Student: Here are the two chains I have, a target and a small designed protein meant to bind it. The target is the DUF4911 domain-containing protein from Desulfovibrionaceae.
Target sequence: MSRRAPRIPKAPPPPARSGRLYVLLAKADIARFRFLLEARDNLALFTVLDPHRAALKVVFPPDREAEVRAALAQIATEIPLCVVEPRLSSS
Starting binder sequence: SSKALEVKISIRKAIKILKELIKEAKEKGNEEEEEYLKALLLLIIIIWKESGEDDVIITMPESFIESLPDVARKLIKIMKEEAEEEEED

This is the structural model for those sequences.
Amino acid sequence: MSRRAPRIPKAPPPPARSGRLYVLLAKADIARFRFLLEARDNLALFTVLDPHRAALKVVFPPDREAEVRAALAQIATEIPLCVVEPRLSSS
Amino acid sequence: SSKALEVKISIRKAIKILKELIKEAKEKGNEEEEEYLKALLLLIIIIWKESGEDDVIITMPESFIESLPDVARKLIKIMKEEAEEEEED
Repeated sequence: MSRRAPRIPKAPPPPARSGRLYVLLAKADIARFRFLLEARDNLALFTVLDPHRAALKVVFPPDREAEVRAALAQIATEIPLCVVEPRLSSS
Repeated sequence: SSKALEVKISIRKAIKILKELIKEAKEKGNEEEEEYLKALLLLIIIIWKESGEDDVIITMPESFIESLPDVARKLIKIMKEEAEEEEED
């Protein structure tokens, strides 16, 4: 008898809010972007959101946000990319 | 230099403008621009769904602006309407 209990309860995410920034670049540049990002001591991780385009989600500890932004600005001097993010309404 | 332009724009305005720019790129046969614009539209929709915010910030370094000048110019024009004040502090 196979298991029939709810197999994937949606764990409520903690209100923990990984820092998130979104990056747009050419698909051909993904490997180079990964190399450059990883060279910064695993400061952030990313996932590919669109296999047809290099739309990336960069995830990092929130207290490292300034470092991630600096890293992305440095990478941008080598790879054409733009950064997209929500504008937080608390200001 | 590390100067980049920040475009602060409502998500609804961004979506509307991007749809128009995608249509223009498609009509002109500019496949590279069309694909960039579609990816940007996807990112904005994802941000809206994940964050629930009404506004986005798009940070465009010079290298990106040179790659998509028509897109950059349009987005910058709208940013000047809403947030022309360049932070100087």
Where do they meet?

Tutor: On the target, the site is built around strand residues Y22, L24, A55 and C82 to P86, with loop residues D50, R53, P80, L81 and R87 around them. So it offers a greasy centre with charged neighbours, R53 and R87 among them. The binder covers it with helix 2, strand 2 and the start of helix 3, and the backbone of strand 2 hydrogen-bonds to the target's backbone at V83, E85 and R87. The structures are models, and each mutation's effect comes from comparing a prediction model's interface scores, not from an experiment.

Student: The first candidate has I47→F and M60→Y. Does it sacrifice binding strength?

Tutor: In the parent, the binder's I47, on helix 2, packs against the target's Y22, V84, E85 and P86, while M60, on strand 2, only grazes C82. The prediction is yes, a large sacrifice, so the parent stays. F47 no longer packs on V84, although Y60 makes fuller contact with C82. Perhaps the bulky ring at 47 fits poorly, but the two mutations came together.

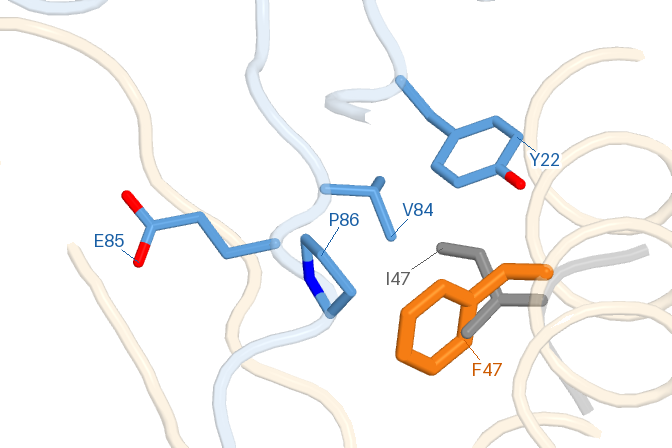
Close-up of I47→F, with the old side chain gray, the new one orange and target residues Y22, V84, E85 and P86 blue. Here and below, any dashes link polar atoms that lie close in one sampled model; some don't hold up in repeat predictions, and the text doesn't count them.

Student: Next come A39→S and L43→I, both on helix 2. Does this variant retain less affinity for the target than the parent?

Tutor: A39 sits against the target's R53, and L43 is buried among Y22, L24, A55 and V84. No, it is predicted to hold more affinity, so both mutations are carried forward. S39 and I43 keep those same contacts, and nearby I46 now reaches Y22. Isoleucine is as greasy as leucine but branched differently, so it may simply fill the pocket better; the serine's share is unknown.

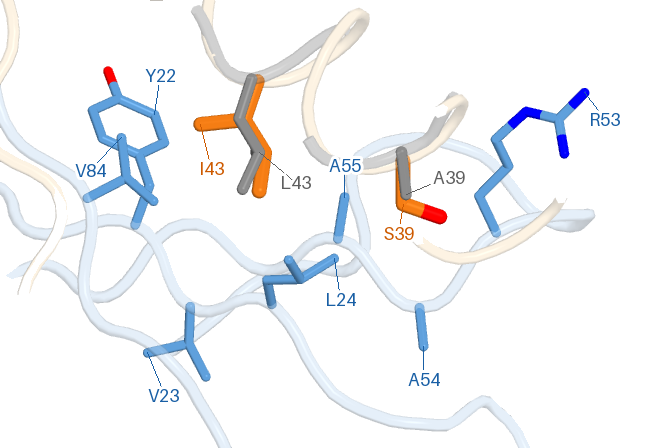
Close-up of L43→I and A39→S, with target residues Y22, V23, L24, R53, A54, A55 and V84.

Student: From that new parent, take E35→A and S51→D. Is predicted binding worse or better?

Tutor: E35 forms a salt bridge with the target's R53, and S51 rests on P86. Worse, by the prediction, and the parent is kept. A35 hardly meets R53. D51 gains a salt bridge with the target's R20, but neighbouring E50 loses its own bridge to R20 and its hydrogen bond to Y22. The likely reason is that charge pairing is lost at one place and only reshuffled at the other.

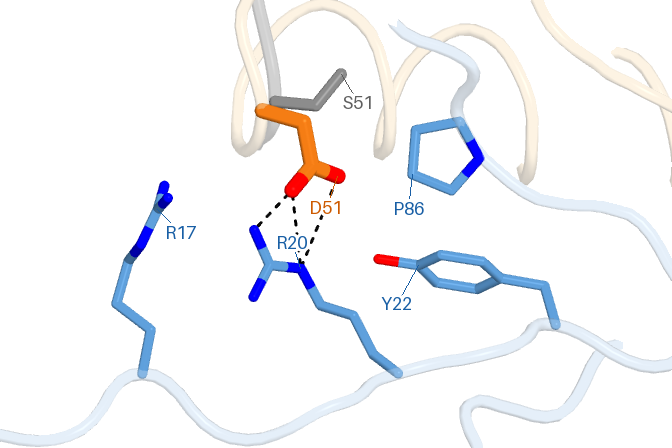
Close-up of S51→D, with target residues R17, R20, Y22 and P86.

Student: What about K38→E with F64→L? Does the pair strengthen or weaken the complex?

Tutor: K38 lies against R53, positive beside positive. F64, on helix 3, packs on P80, L81 and C82. The pair is predicted to weaken the complex, so neither is kept. E38 does gain a salt bridge with R53, yet L64 keeps only C82. The smaller, non-aromatic side chain probably costs more than the new charge pair returns, though the two weren't tested apart.

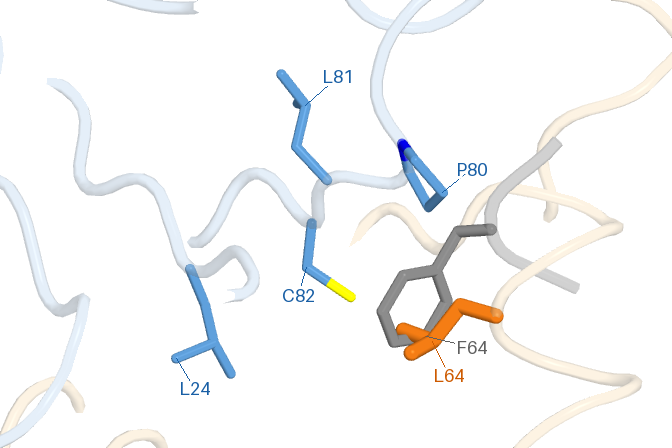
Close-up of F64→L, with target residues L24, P80, L81 and C82.

Student: Now E53→D and S67→P. Is binding strength sacrificed?

Tutor: E53, in the loop after helix 2, touches P86 and L88, and S67, on helix 3, touches P80. Yes, some strength is predicted to be lost, and the parent stands. The shorter D53 no longer reaches L88, while P67 still meets P80. Proline also tends to disturb a helix, so either mutation could be responsible.

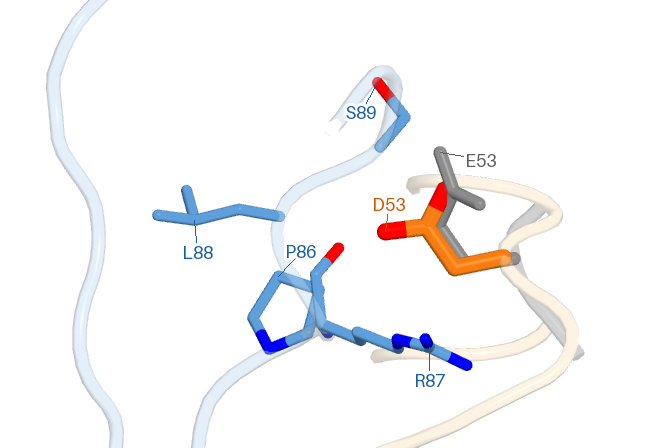
Close-up of E53→D, with target residues P86, R87, L88 and S89.

Student: The next candidate combines Y36→F and P61→A. Does it retain less affinity than the parent?

Tutor: Y36, on helix 2, packs on L24, L25 and A26, and its side chain hydrogen-bonds to A26's backbone. P61, in the loop before helix 3, packs on A76. No, the candidate is predicted to hold more, and both mutations join the parent. F36 keeps only L24, so contact count doesn't explain the gain. A61, however, forms a backbone-to-backbone hydrogen bond with L81, something proline's nitrogen can't donate, which may be part of the answer.

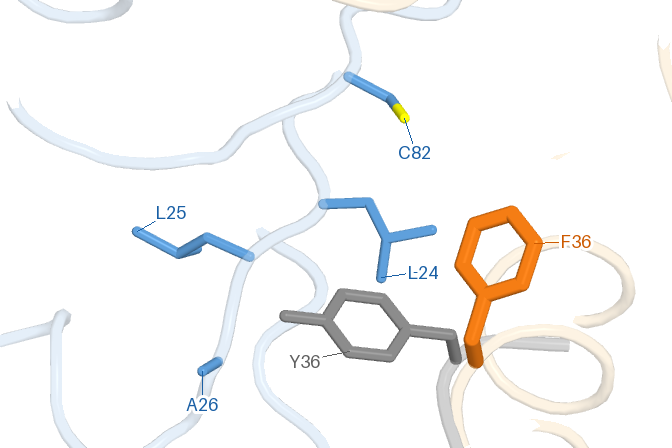
Close-up of Y36→F, with target residues L24, L25, A26 and C82.

Student: So the parent now has F36, S39, I43 and A61. Try I47→V with M60→F: is binding worse or better?

Tutor: I47 touches Y22, V84, E85 and P86, and M60 now packs on C82. Neither; predicted binding is about unchanged, and the parent stays. V47 keeps Y22 and P86, and F60 keeps C82. Valine is smaller but still greasy and branched, which may be why the trimming is tolerated.

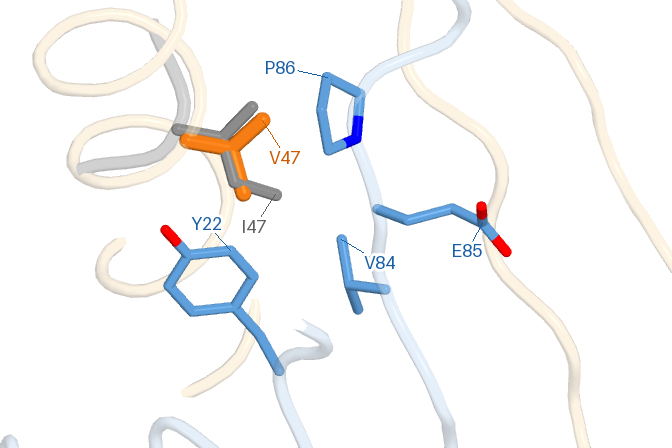
Close-up of I47→V, with target residues Y22, V84, E85 and P86.

Student: K8→V and L42→T next. Does that strengthen or weaken the complex?

Tutor: K8, on strand 1, lies along R87, like charge near like charge. L42 packs on D50. The model expects it to do neither, so the parent is kept. V8 still packs on R87 without the like charge, while T42 loses steady contact with the target. Either both positions matter little, or a small gain and a small loss cancel.

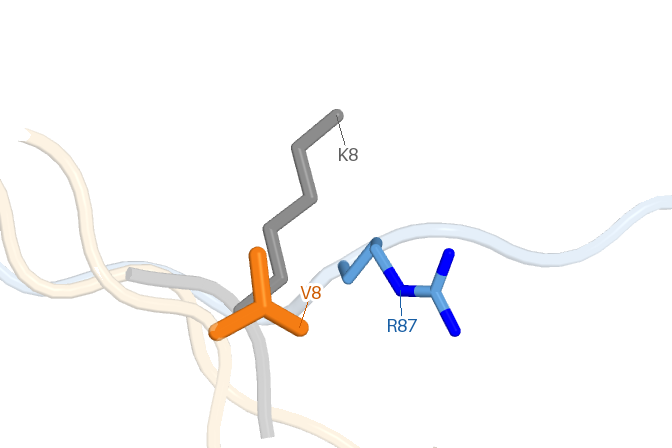
Close-up of K8→V, with target residue R87.

Student: And I46→L with D55→Q? Does binding strength suffer?

Tutor: I46 sits on L49. D55, on strand 2, packs on R87 and shares a backbone-to-backbone hydrogen bond with it. No, predicted strength is preserved, but with no gain the parent remains. L46 keeps L49, and Q55 keeps the backbone bond and adds a hydrogen bond to R87. That extra bond seems to be worth little here.

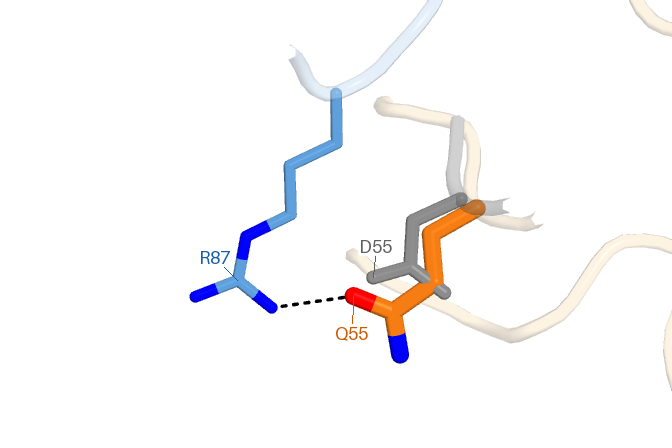
Close-up of D55→Q, with target residue R87.

Student: I43→Y and T59→V: does this variant retain less affinity than the parent?

Tutor: I43 packs on Y22, L24, A55 and V84, and T59 pairs through its backbone with V83. Yes, it is predicted to retain far less, and it is dropped. V59 keeps its backbone bond, but Y43 touches only L24 and A55. Tyrosine is probably too large for that greasy pocket.

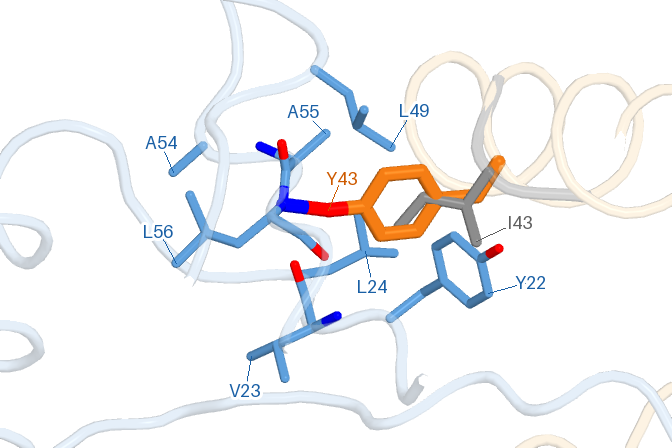
Close-up of I43→Y, with target residues Y22, V23, L24, L49, A54, A55 and L56.

Student: Then L42→M with F64→Y. Worse or better?

Tutor: L42 packs on D50, F64 on P80, L81 and C82. Worse, according to the prediction, so the parent holds. Both new residues keep all those contacts, so the contacts don't explain the loss. One possibility is that tyrosine's added hydroxyl is unwelcome in a greasy spot.

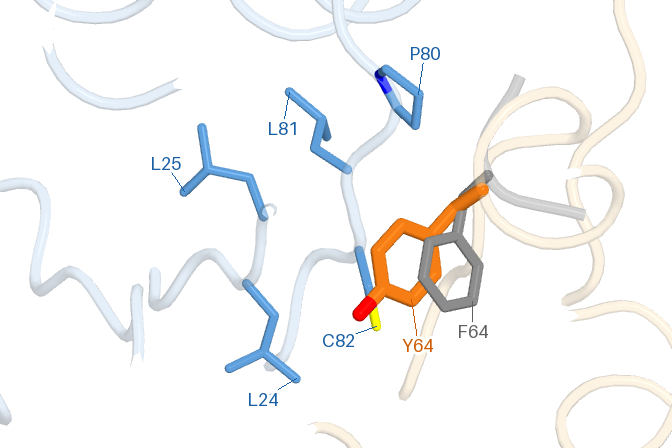
Close-up of F64→Y, with target residues L24, L25, P80, L81 and C82.

Student: D55→E and E87→A: stronger or weaker complex?

Tutor: D55 has its backbone bond and packing with the target's R87; the binder's own E87, on helix 4, scarcely meets that arginine. Neither, by the prediction, and the parent is unchanged. E55 adds a salt bridge with R87, and A87 has no steady contact. A salt bridge at such an exposed edge may add little.

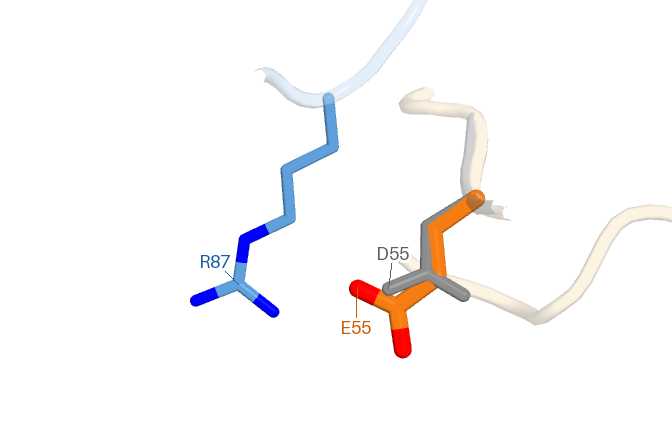
Close-up of D55→E, with target residue R87.

Student: K8→Y with I47→Y? Is strength sacrificed?

Tutor: K8 packs on R87, and I47 on Y22, V84, E85 and P86. Yes, heavily, the model predicts, and the parent stays. Y8 still packs on R87. Y47 keeps all four neighbours and even hydrogen-bonds to V84's backbone, so lost contacts at 47 aren't the cause. Crowding by a large ring is a plausible one.

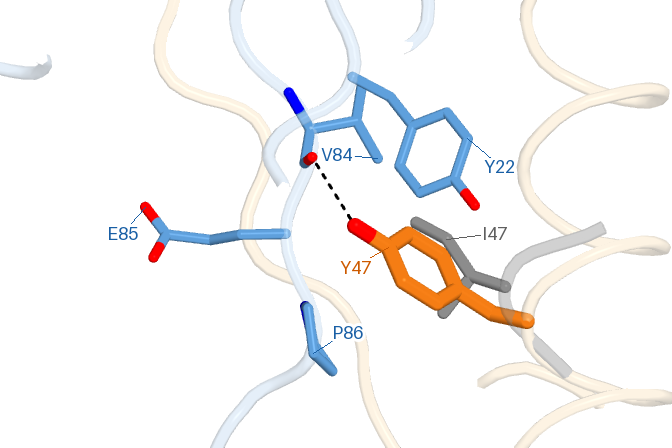
Close-up of I47→Y, with target residues Y22, V84, E85 and P86.

Student: A61→V together with F64→L: does it retain less affinity than the parent?

Tutor: A61 has its backbone bond with L81, and F64 packs on P80, L81 and C82. Yes, less is predicted, so neither is adopted. V61 keeps the bond and adds packing on A76 and L81; L64 keeps its three neighbours. Losing the aromatic ring may matter, but A61→V could share the blame.

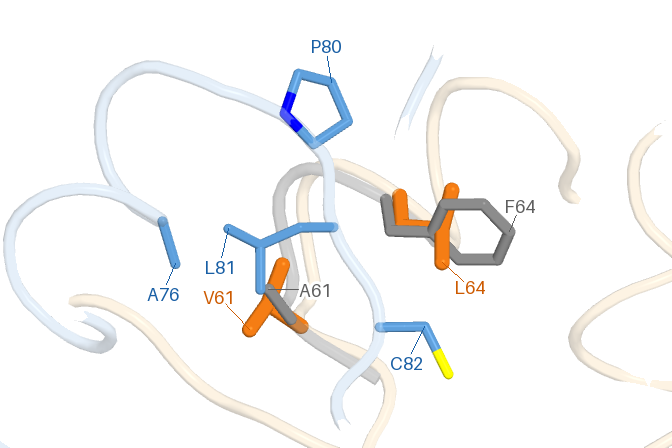
Close-up of F64→L and A61→V, with target residues A76, P80, L81 and C82.

Student: On strand 2, D55→I and I57→L. Worse or better?

Tutor: D55 pairs with R87, and I57 pairs through its backbone with E85 while packing on E85 and R87. Neither; predicted binding is about the same, and the parent stays. I55 and L57 keep every one of those contacts. The swap at 57 exchanges one greasy side chain for another of equal size, which fits the result.

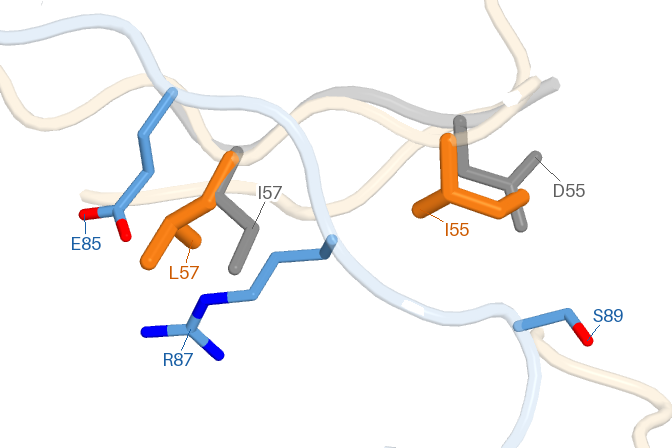
Close-up of I57→L and D55→I, with target residues E85, R87 and S89.

Student: L42→P with F64→Y: does it strengthen or weaken the complex?

Tutor: L42 packs on D50 and F64 on P80, L81 and C82, as before. It is predicted to weaken the complex greatly, so the parent remains. P42 loses D50, and F36 and K38 lose contacts too, while Y64 even adds L24. The L42→M candidate carried the same F64→Y and lost less, so proline looks much the worse choice at 42, probably because it disrupts the helix.

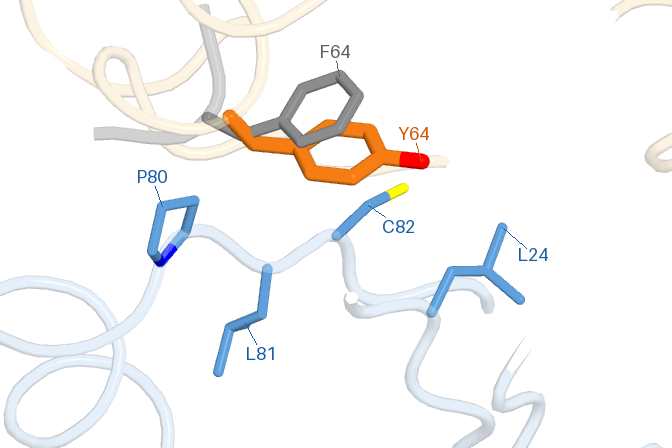
Close-up of F64→Y, with target residues L24, P80, L81 and C82.

Student: I57→S and M60→W: is binding strength sacrificed?

Tutor: I57 packs on E85 and R87 besides its backbone bond to E85, and M60 packs on C82. Yes, the prediction shows a loss, and the parent is kept. S57 retains the backbone bond but not the packing; W60 still meets C82. Serine is probably too small and polar to cover that surface, though the tryptophan may contribute.

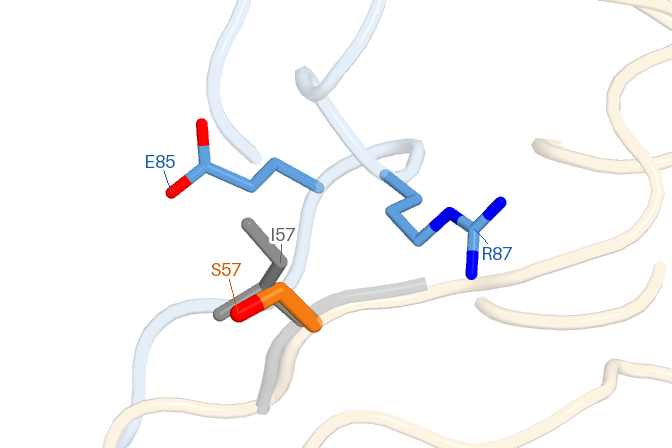
Close-up of I57→S, with target residues E85 and R87.

Student: K38→R and D55→N. Less affinity than the parent?

Tutor: K38 lies against R53 and D55 against R87. No, it is expected to hold the same, so the parent doesn't change. R38 keeps both the packing and the like charge, and N55 keeps its backbone bond and packing. Such similar side chains would be expected to behave alike.

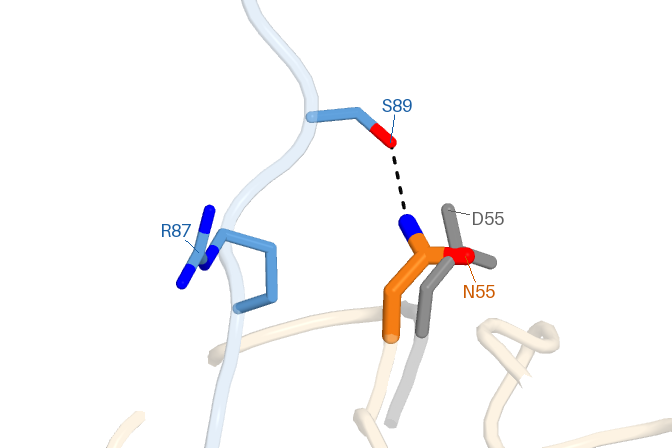
Close-up of D55→N, with target residues R87 and S89.

Student: And D55→S with V56→M. Worse or better?

Tutor: D55 holds R87 as described, while V56 only skims E85, P86 and R87. Worse, the model says, and the parent stands. S55 keeps its bond and packing, and M56 still only skims the target. The contacts give no clear reason, and the two mutations can't be separated.

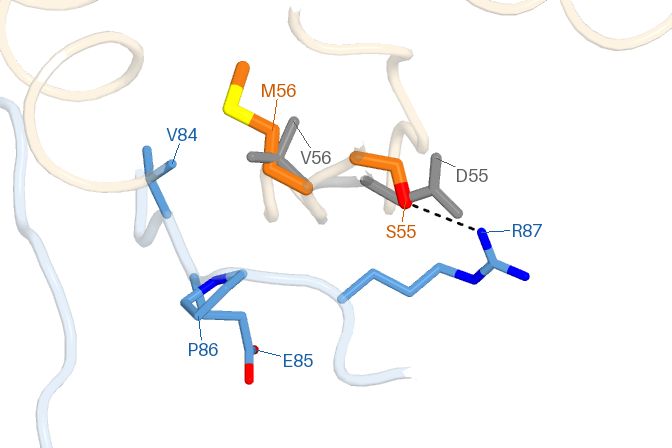
Close-up of D55→S and V56→M, with target residues V84, E85, P86 and R87.

Student: Which design is the best overall, then?

Tutor: The parent with Y36→F, A39→S, L43→I and P61→A, which is predicted to bind better than the starting design. Whether it binds in reality is unknown.
Final binder sequence: SSKALEVKISIRKAIKILKELIKEAKEKGNEEEEEFLKSLLLIIIIIWKESGEDDVIITMAESFIESLPDVARKLIKIMKEEAEEEEED

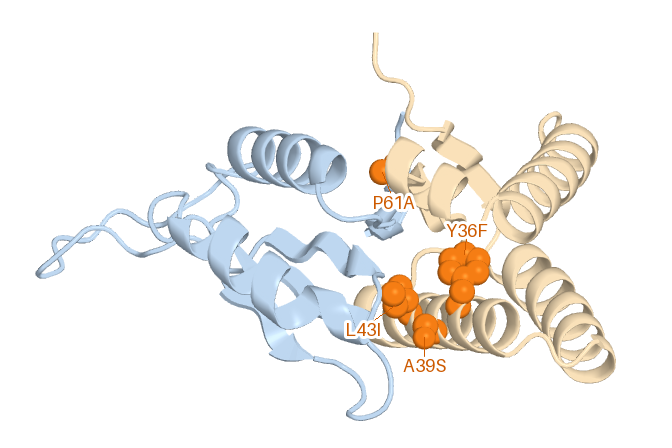
The whole final complex, target pale blue and binder pale orange, with the side chains that differ from the start as orange spheres.

Student: What does this target want from a binder?

Tutor: The predictions favor a greasy, closely fitted helix 2. Position 43, facing Y22, L24, A55 and V84, favors isoleucine, and 47, facing Y22 and V84 to P86, favors isoleucine or valine. Aromatic rings at either place came with large predicted losses, always alongside a second mutation. Position 42 tolerates threonine, but proline there is best avoided.

At 64, against P80, L81 and C82, phenylalanine is favored: leucine and tyrosine each appeared in two weaker candidates, though never alone. Position 57 seems to want a greasy side chain, isoleucine or leucine, rather than serine. At 61, alanine came with a gain and allows a backbone bond to L81.

Around the rim, keeping E35 opposite R53 and E53 near P86 and L88 looks prudent, though neither was tested alone. Position 55 is forgiving, since its backbone does the steady work: glutamine, glutamate, isoleucine and asparagine all left predicted binding about level, and only the serine candidate, which also changed V56, fell. The broader lesson is that an added hydrogen bond or salt bridge didn't reliably help here; the fit of the greasy core seems to count for more.